# Side-chain replacements in a minibinder against a Gfo/Idh/MocA-like oxidoreductase

The target was a Gfo/Idh/MocA-like oxidoreductase N-terminal domain-containing protein from Lacticaseibacillus, possibly a single domain of it. Its site comprised a helix, a neighboring strand and the adjoining loops. The starting design was a 67-residue minibinder.

Target sequence: MLNLALIGIDANTDNVLAAIREDGRYFVNAAYADTFECNVQFSMKHEIDSIYMQVRPLLKRTDIDVVYVASTVPHVQSVVLKALRAGKTVLIADNVPNLPEHGDLIRVAHNDREALAEELTIVANALTEPLAFDFDPVI

Starting design: SEDYVEVEIIWSGDKTDFVIESNNEELLLEPASYLVDFLEDNGYSYDVEMESDDGEYTIYIIDIRKN

The predicted pose of the binder on its target:
Amino acid sequence: MLNLALIGIDANTDNVLAAIREDGRYFVNAAYADTFECNVQFSMKHEIDSIYMQVRPLLKRTDIDVVYVASTVPHVQSVVLKALRAGKTVLIADNVPNLPEHGDLIRVAHNDREALAEELTIVANALTEPLAFDFDPVI
Amino acid sequence: SEDYVEVEIIWSGDKTDFVIESNNEELLLEPASYLVDFLEDNGYSYDVEMESDDGEYTIYIIDIRKN
């Protein structure tokens, strides 16, 4: 079971969560949003345990393997970089430009549901397979 | 260190508690006020407890029960 956190809450975040539930290999345990009302309403609706008003303490959690980053997050490219530096695999919302150069540790949460499901399978397989140096060390 | 606010929602059987933590006491007000207003608007009673320890501030919203 892989732990996943949501960074940003918008209409796409509902779609990502639905796809995660269909996959069944992920547990969504944390969410960040810059407005408390939006975050708490979403987290209560979806039974998410931890609500963050800042990204940094969320990323410090060593038990989180994957983060979804919504396109509506302020300074989204900086947030992606911080998540990568924290050792997370990033599932980034579709159509976010100018992503950091970090190879296969960034996957796109495609708007198309079947394509998104394939990305979730790729991420889960990469994180649960025996070590084979498919992932270069992060410098 | 940067200021932070974390809210944990504790699900225990039929019970739900909220725990709000921050390193800045002023930052507790918005989430605490929202949660107690939300509970009252939906017909719930609750108890509030407060703690501080070494620059960490905590509000517990507990014993949530239907009026």
């Amino acid at each position: 079971m892989l732990n996943l956190a949501l960074i940003g809450i918008d209409a796409n975040t509902d779609n990502v969560l639905a796809a995660i539930r269909e996959d069944g290999r992920y547990f969504v345990n944390a969410a960040y949003a810059d407005t408390f009302e939006c975050n708490v309403q979403f987290s209560m609706k979806h039974e998410i345990d931890s609500i963050y008003m800042q990204v940094r303490p969320l990323l410090k959690r060593t038990d989180i393997d994957v983060v979804y980053v919504a396109s509506t997050v302020p300074h989204v490219q900086s947030v992606v970089l911080k998540a990568l530096r924290a050792g997370k695999t990033v599932l980034i919302a579709d159509n976010v430009p100018n992503l950091p150069e970090h190879g296969d540790l960034i996957r796109v949460a495609h708007n198309d549901r079947e394509a998104l499901a394939e990305e979730l399978t790729i991420v889960a397989n990469a994180l649960t397979e025996p070590l084979a140096f498919d992932f270069d060390p992060v410098i | 260190s940067e200021d932070y606010v974390e809210v944990e929602i504790i699900w225990s059987g039929d019970k739900t508690d909220f725990v709000i933590e921050s390193n800045n006491e002023e930052l507790l007000l918005e989430p605490a006020s929202y949660l107690v207003d939300f509970l009252e608007d939906n017909g719930y009673s609750y108890d509030v407890e407060m703690e501080s320890d070494d620059g960490e501030y905590t509000i517990y919203i507990i014993d949530i029960r239907k009026n």

The binder's first strand paired through its backbone with the target's Asp49, Ile51 and Met53, while its helix lay against the target's Phe36, Glu37, Val40, Gln41 and Met44. All structures and outcomes described here were computed predictions, not experimental measurements. Each trial altered the binder and was compared with the parent, the best design up to that point.

## The paired strands and the adjacent helix

Trial 1 combined D3M, E8D and P31M. The binder's Asp3 had grazed the target's Gln54, Glu8 had lightly touched Asp49 and Ser50, and Pro31 had rested on Phe36. The variant ranked lower. It could not be placed reliably on the target, and no single replacement could be blamed.

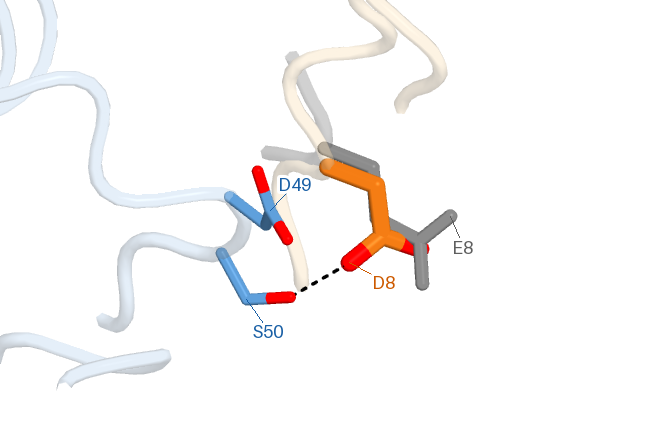
E8D beside the target's Asp49 and Ser50, with the old side chain gray, the new one orange and target residues blue. Only one of the repeated predictions is pictured each time, with dashes for its possible hydrogen bonds; the text counts only contacts that most of the models share.

Trial 2 made V5L, V7P and P31L. The binder's Val5 had hydrogen-bonded through its backbone to the target's Met53 and Gln54, Val7 had paired with Ile51 and touched Phe36, and Pro31 had also met Phe36. The calculation disfavored the set, leaving the binding mode uncertain. Proline lacks a backbone NH, so V7P may have interrupted strand pairing, although it was not tested alone.

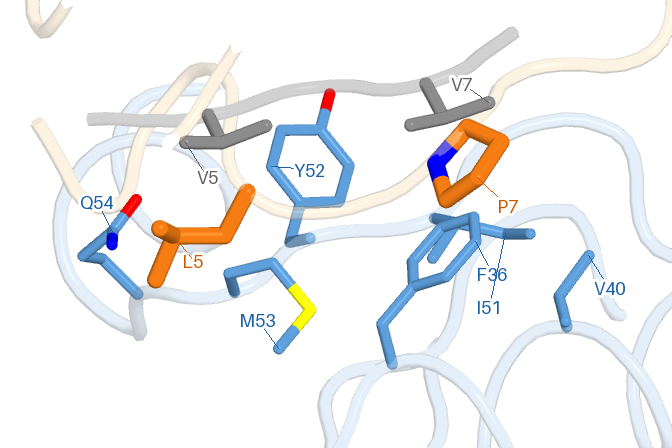
V5L and V7P, laid onto the parent's pose, near the target's Phe36, Ile51, Met53 and Gln54.

Trial 3 introduced Y34W in the binder's helix, where tyrosine had covered the target's Phe36, Glu37 and Val40 and hydrogen-bonded to Gln41. The replacement was computed to be strongly favorable and was carried forward. Tryptophan gave up the hydrogen bond but lay against all of those residues and reached Met44. Its larger ring probably buried more of this partly nonpolar helix face.

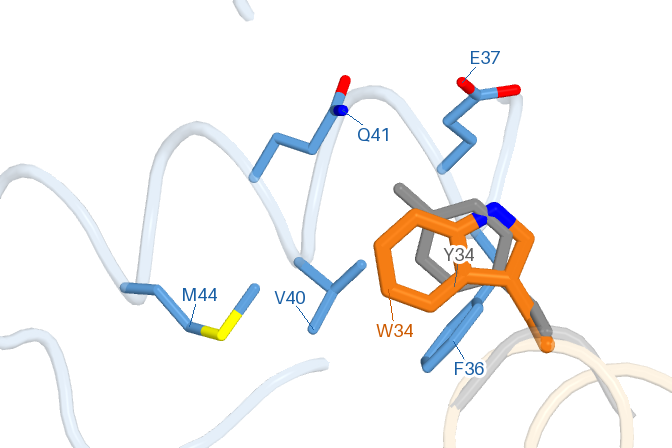
Y34W with the target's Phe36, Glu37, Val40, Gln41 and Met44.

In trial 4, I9V shortened a binder strand residue that had contacted the target's Ser43 and Ile51 and paired with the backbone of Asp49. This design ranked far lower, with no dependable bound arrangement. Valine suits strands well, so the likelier cause was a gap left by the missing carbon between the target's helix and strand.

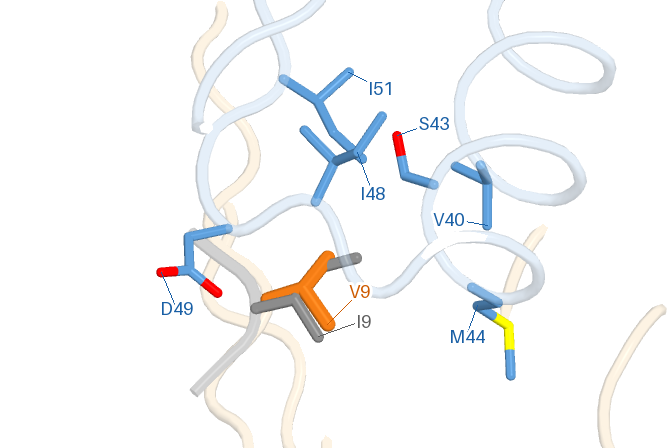
I9V among the target's Val40, Ser43, Met44, Asp49 and Ile51.

## The helix face and the binder's sheet

Trial 5 tested P31H at the binder proline resting on the target's Phe36. The calculation favored it, and it became the parent. Histidine kept that contact, perhaps offering a better ring-to-ring fit. Elsewhere, the binder's Phe38 gained contact with the target's Gln41, Trp34 drew away from Gln41 and Met44, and Glu6 lost its hydrogen bond to Tyr52. These mixed shifts did not clearly explain the gain.

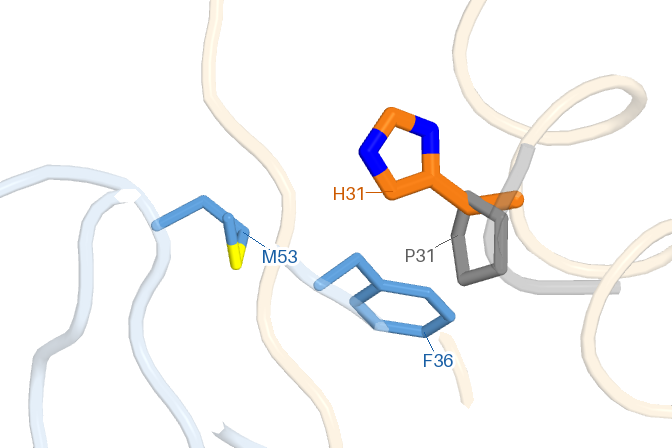
P31H near the target's Phe36 and Met53.

Trial 6 placed T16K in the binder's second strand, where threonine had made no lasting contact with the target. The effect was computed to be strongly unfavorable. Lysine made no such contact either, so the contacts offered no explanation. Losing a strand-favoring, beta-branched residue may have unsettled the binder's own sheet.

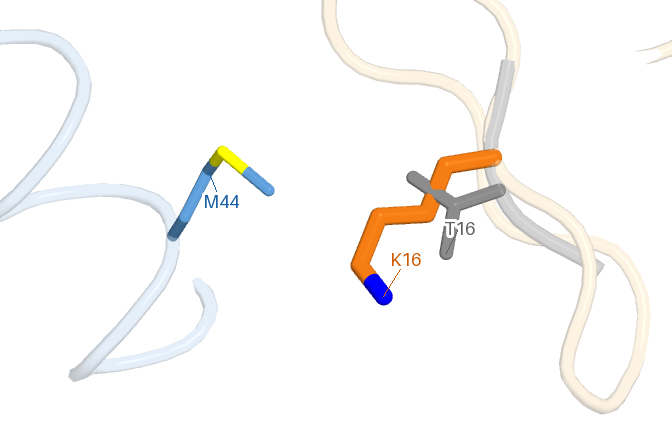
T16K with the target's Met44.

Trial 7 joined V5H, W11H and W34D. The binder's Val5 had lain against the target's Met53, Trp11 had touched Met44 and Glu47 and hydrogen-bonded to Asp49, and Trp34 had covered Phe36, Glu37 and Val40. The combination ranked far lower, and its position on the target was unresolved. Reduced nonpolar surface and an aspartate near the target's Glu37 were plausible but inseparable causes.

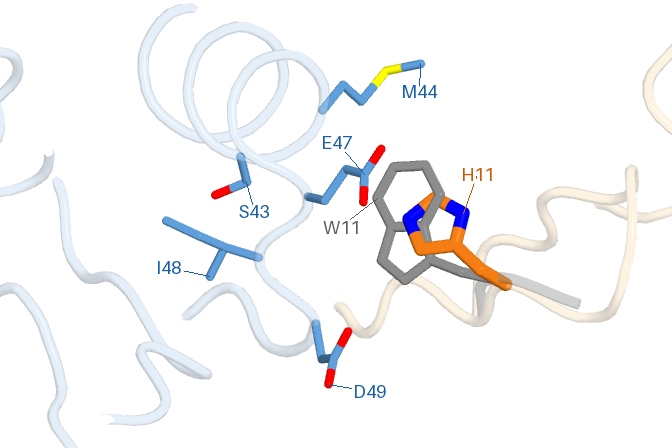
W11H, laid onto the parent's pose, near the target's Met44, Glu47 and Asp49.

Trial 8 altered the binder's helix with H31F, W34K and F38Y. His31 had met the target's Phe36, Trp34 had spanned Phe36, Glu37 and Val40, and Phe38 had touched Gln41. The calculation strongly disfavored the variant and gave no trustworthy complex. Removing the tryptophan ring may have mattered, but the other replacements could also have contributed.

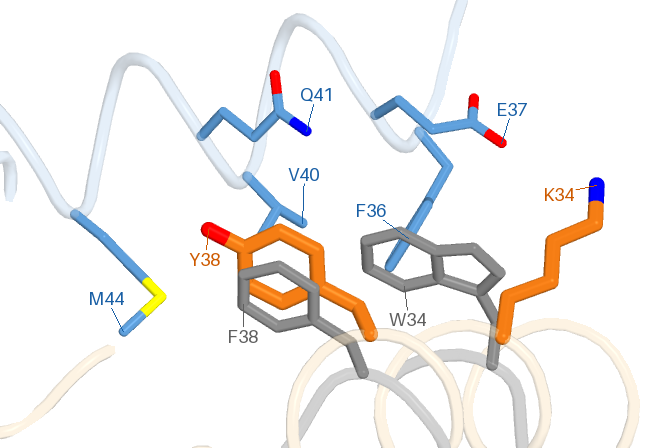
F38Y and W34K facing the target's Phe36, Glu37, Val40, Gln41 and Met44.

Trial 9 made I9H, where the binder's isoleucine had paired with the target's Asp49 and leaned on Ile51. The design ranked much lower and lacked a well-defined pose. A flat, polar ring was probably a poor substitute for an aliphatic chain here. Together with I9V, this suggested a need for both the size and the nonpolar character of isoleucine.

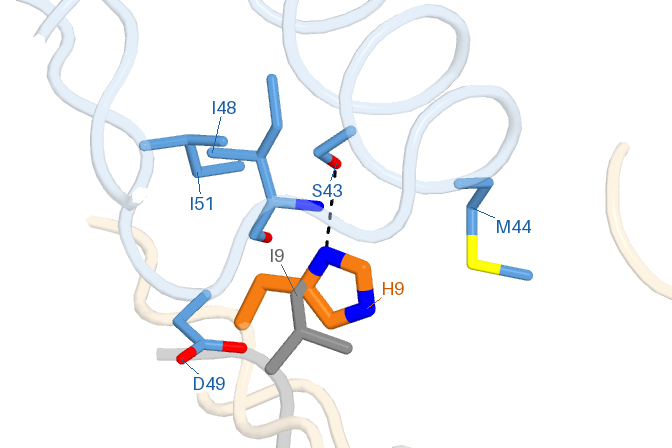
I9H among the target's Ser43, Met44, Asp49 and Ile51.

## The helix surface and the N-terminal segment

Trial 10 introduced S33D at a binder helix position with no persistent target contact. The ranking was essentially unchanged, and the parent was retained. Aspartate also stayed clear of the target, which probably explained why its charge was tolerated.

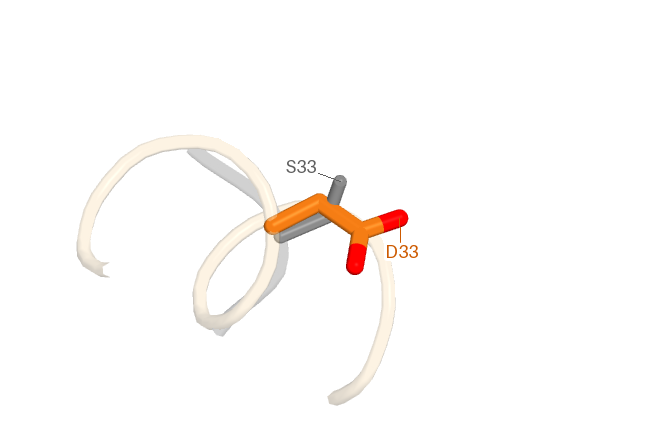
S33D, with no target residue near enough to be drawn.

In trial 11, W34R replaced the binder tryptophan lying over the target's Phe36, Glu37 and Val40. It was computed to be unfavorable. Arginine still touched Phe36 and Glu37 and formed a salt bridge with the latter, but it lost Val40. The binder's Leu35 gained contact with the target's Phe36 and Val40, and Phe38 with Val40. An exposed ion pair and these adjustments apparently did not make up for the broad aromatic ring.

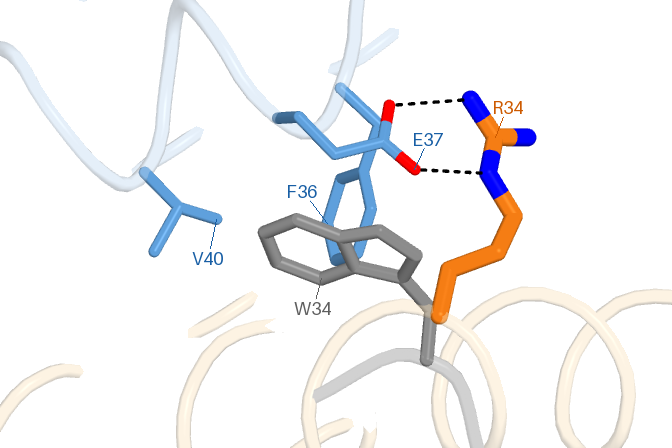
W34R with the target's Phe36, Glu37 and Val40.

Trial 12 combined D3P, E6I and D41K. The binder's Asp3 had brushed the target's Gln54, Glu6 had lain against Tyr52, and Asp41 had no regular partner on the target. The set ranked far higher and became the parent. Pro3 still only brushed Gln54, Ile6 kept the Tyr52 contact, and Lys41 remained unengaged. Isoleucine may have suited both the strand and the tyrosine ring, while removing acidic residues may have eased repulsion from an acidic target. The credit could not be assigned to any one replacement.

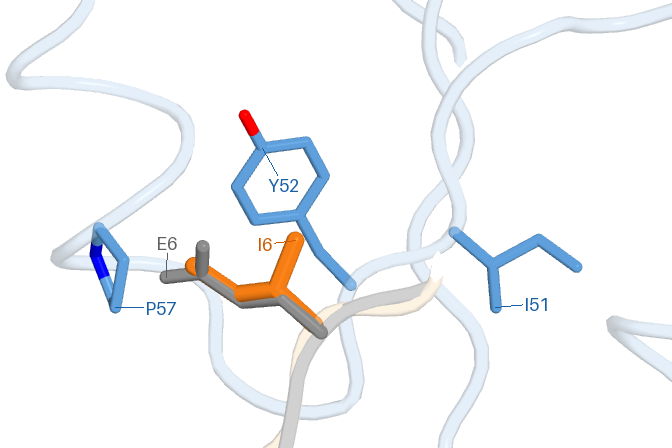
E6I near the target's Ile51, Tyr52 and Pro57.

Trial 13 made P3L, V5K and I9F. The binder's Pro3 had skimmed the target's Gln54, Val5 had rested on Met53 with backbone bonds to it and Gln54, and Ile9 had engaged Asp49 and Ile51. This combination was heavily disfavored by the calculation, and no reliable docking emerged. Crowding by phenylalanine would fit the sensitivity of position 9, though lysine beside the target's Met53 was another candidate.

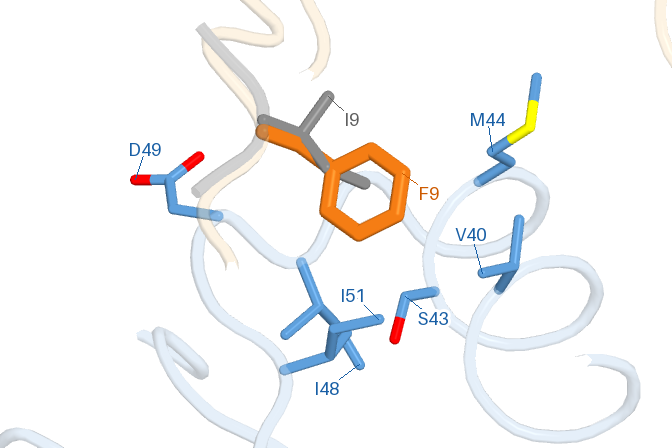
I9F among the target's Val40, Ser43, Met44, Asp49 and Ile51.

## The termini, the strands and the helix contact

Trial 14 applied N67Q to the binder's C-terminal residue, which had stood clear of the target. The computed effect was neutral, so the parent stayed. Glutamine was likewise unengaged, as expected for a conservative change away from the interface.

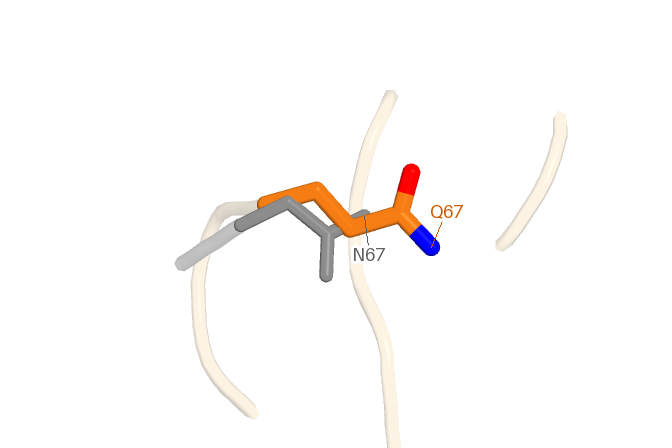
N67Q, with no target residue close enough to be shown.

Trial 15 changed the binder's N-terminal loop through E2P, P3R and Y4R. Glu2 had only fleetingly met the target's Arg56, Pro3 had grazed Gln54, and Tyr4 had grazed Gln54 and Pro57. The variant ranked far lower. The new residues made the same marginal contacts, which did not account for the drop. Removing an acid and adding arginines near the target's Arg56 may have caused local repulsion.

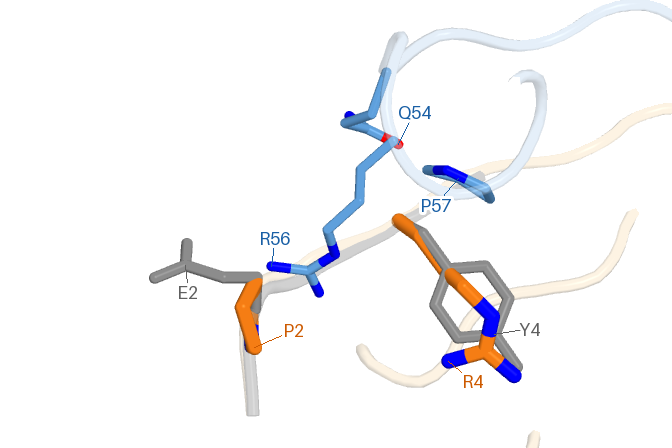
Y4R and E2P near the target's Gln54, Arg56 and Pro57.

Trial 16 tested W11F, where the binder's tryptophan had touched the target's Met44 and Glu47 and hydrogen-bonded to Asp49. It ranked about level with the parent and was not adopted. Phenylalanine kept only the Glu47 contact, and the binder's Ile9 lost touch with the target's Ile51. The lost interactions apparently mattered little in this variant, where a smaller aromatic ring sufficed.

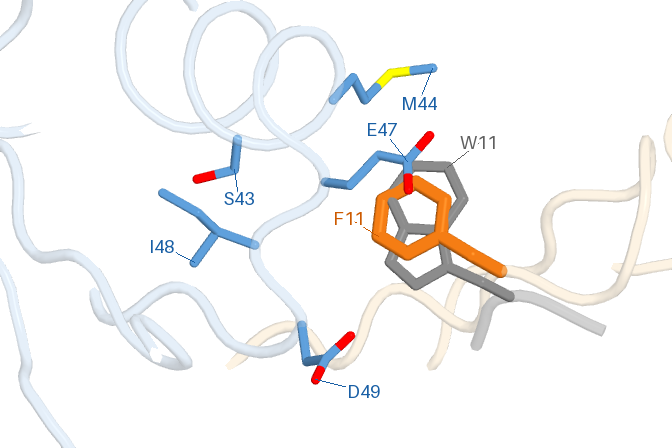
W11F beside the target's Met44, Glu47 and Asp49.

Trial 17 placed M50K in the binder's third strand, where methionine had not engaged the target. The calculation showed no real preference, and the parent was kept. Lysine also lay away from the interface and was probably accommodated by solvent.

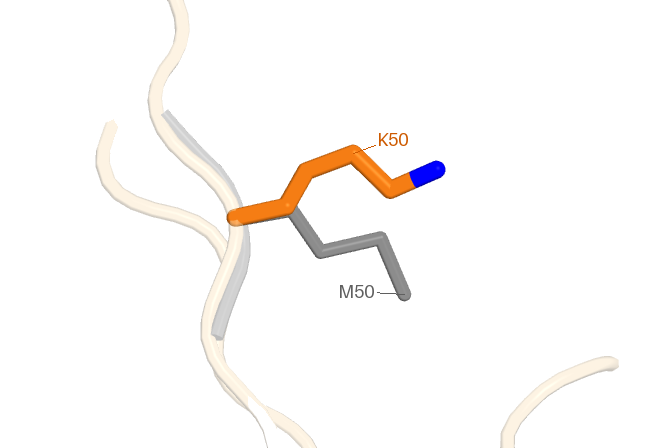
M50K, with no target residue within drawing range.

Trial 18 combined E8S, W34N and L35I. The binder's Glu8 had contacted and hydrogen-bonded to the target's Ser50, Trp34 had covered Phe36, Glu37 and Val40, and Leu35 had touched Phe36. The set was computed to be highly unfavorable, and its placement was indeterminate. Loss of the large ring would agree with the other results at position 34, but its share was not isolated.

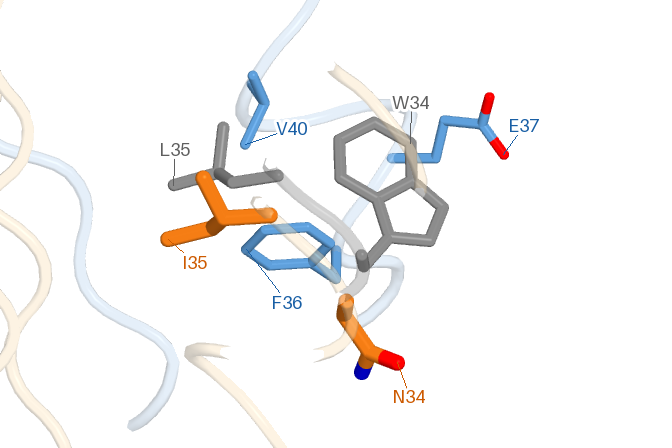
W34N and L35I facing the target's Phe36, Glu37 and Val40.

## The resulting complex

The best design came from trial 12 and carried D3P, E6I, P31H, Y34W and D41K. It ranked far higher than the starting design, and its interface was predicted with confidence.

Final design: SEPYVIVEIIWSGDKTDFVIESNNEELLLEHASWLVDFLEKNGYSYDVEMESDDGEYTIYIIDIRKN

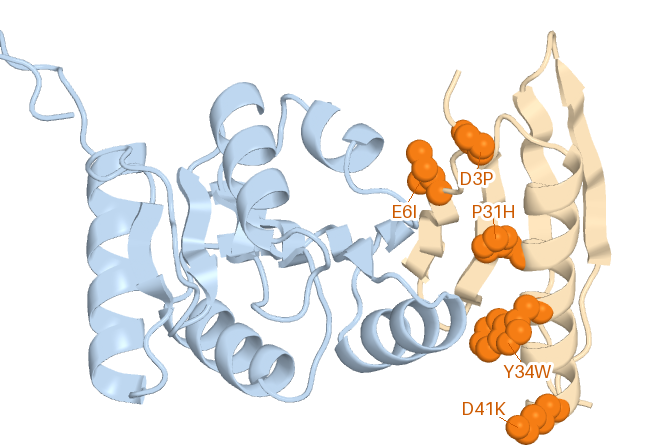
The whole final complex, with the target pale blue, the binder pale orange and side chains that differ from the start as orange spheres.

## What the target wants from a binder

The predictions favored a binder that paired a strand with the target's Asp49, Ile51 and Met53 and covered the neighboring helix. Along the binder's strand, Val5 met the target's Met53, Ile6 met Tyr52, Val7 met Phe36 and Ile51, and Glu8 hydrogen-bonded to Ser50, although none was tested alone. Binder position 9 favored isoleucine over valine or histidine, whereas position 11 accepted tryptophan or phenylalanine.

On the binder's helix, the calculation favored a large aromatic at position 34 over the target's Phe36, Glu37 and Val40, with tryptophan above tyrosine and arginine. Histidine was preferred to proline at position 31, beside the target's Phe36. The binder's Leu35 also touched Phe36, and its Phe18 rested on the target's Met44.

The predictions argued against trading the ring at binder position 34 for a salt bridge, and against lysine for Thr16 despite its lack of target contact. With less certainty, since they appeared only in combinations, they also argued against proline within the pairing strand and arginines near the target's Arg56. The replacements tried at binder positions 33, 50 and 67 made little computed difference.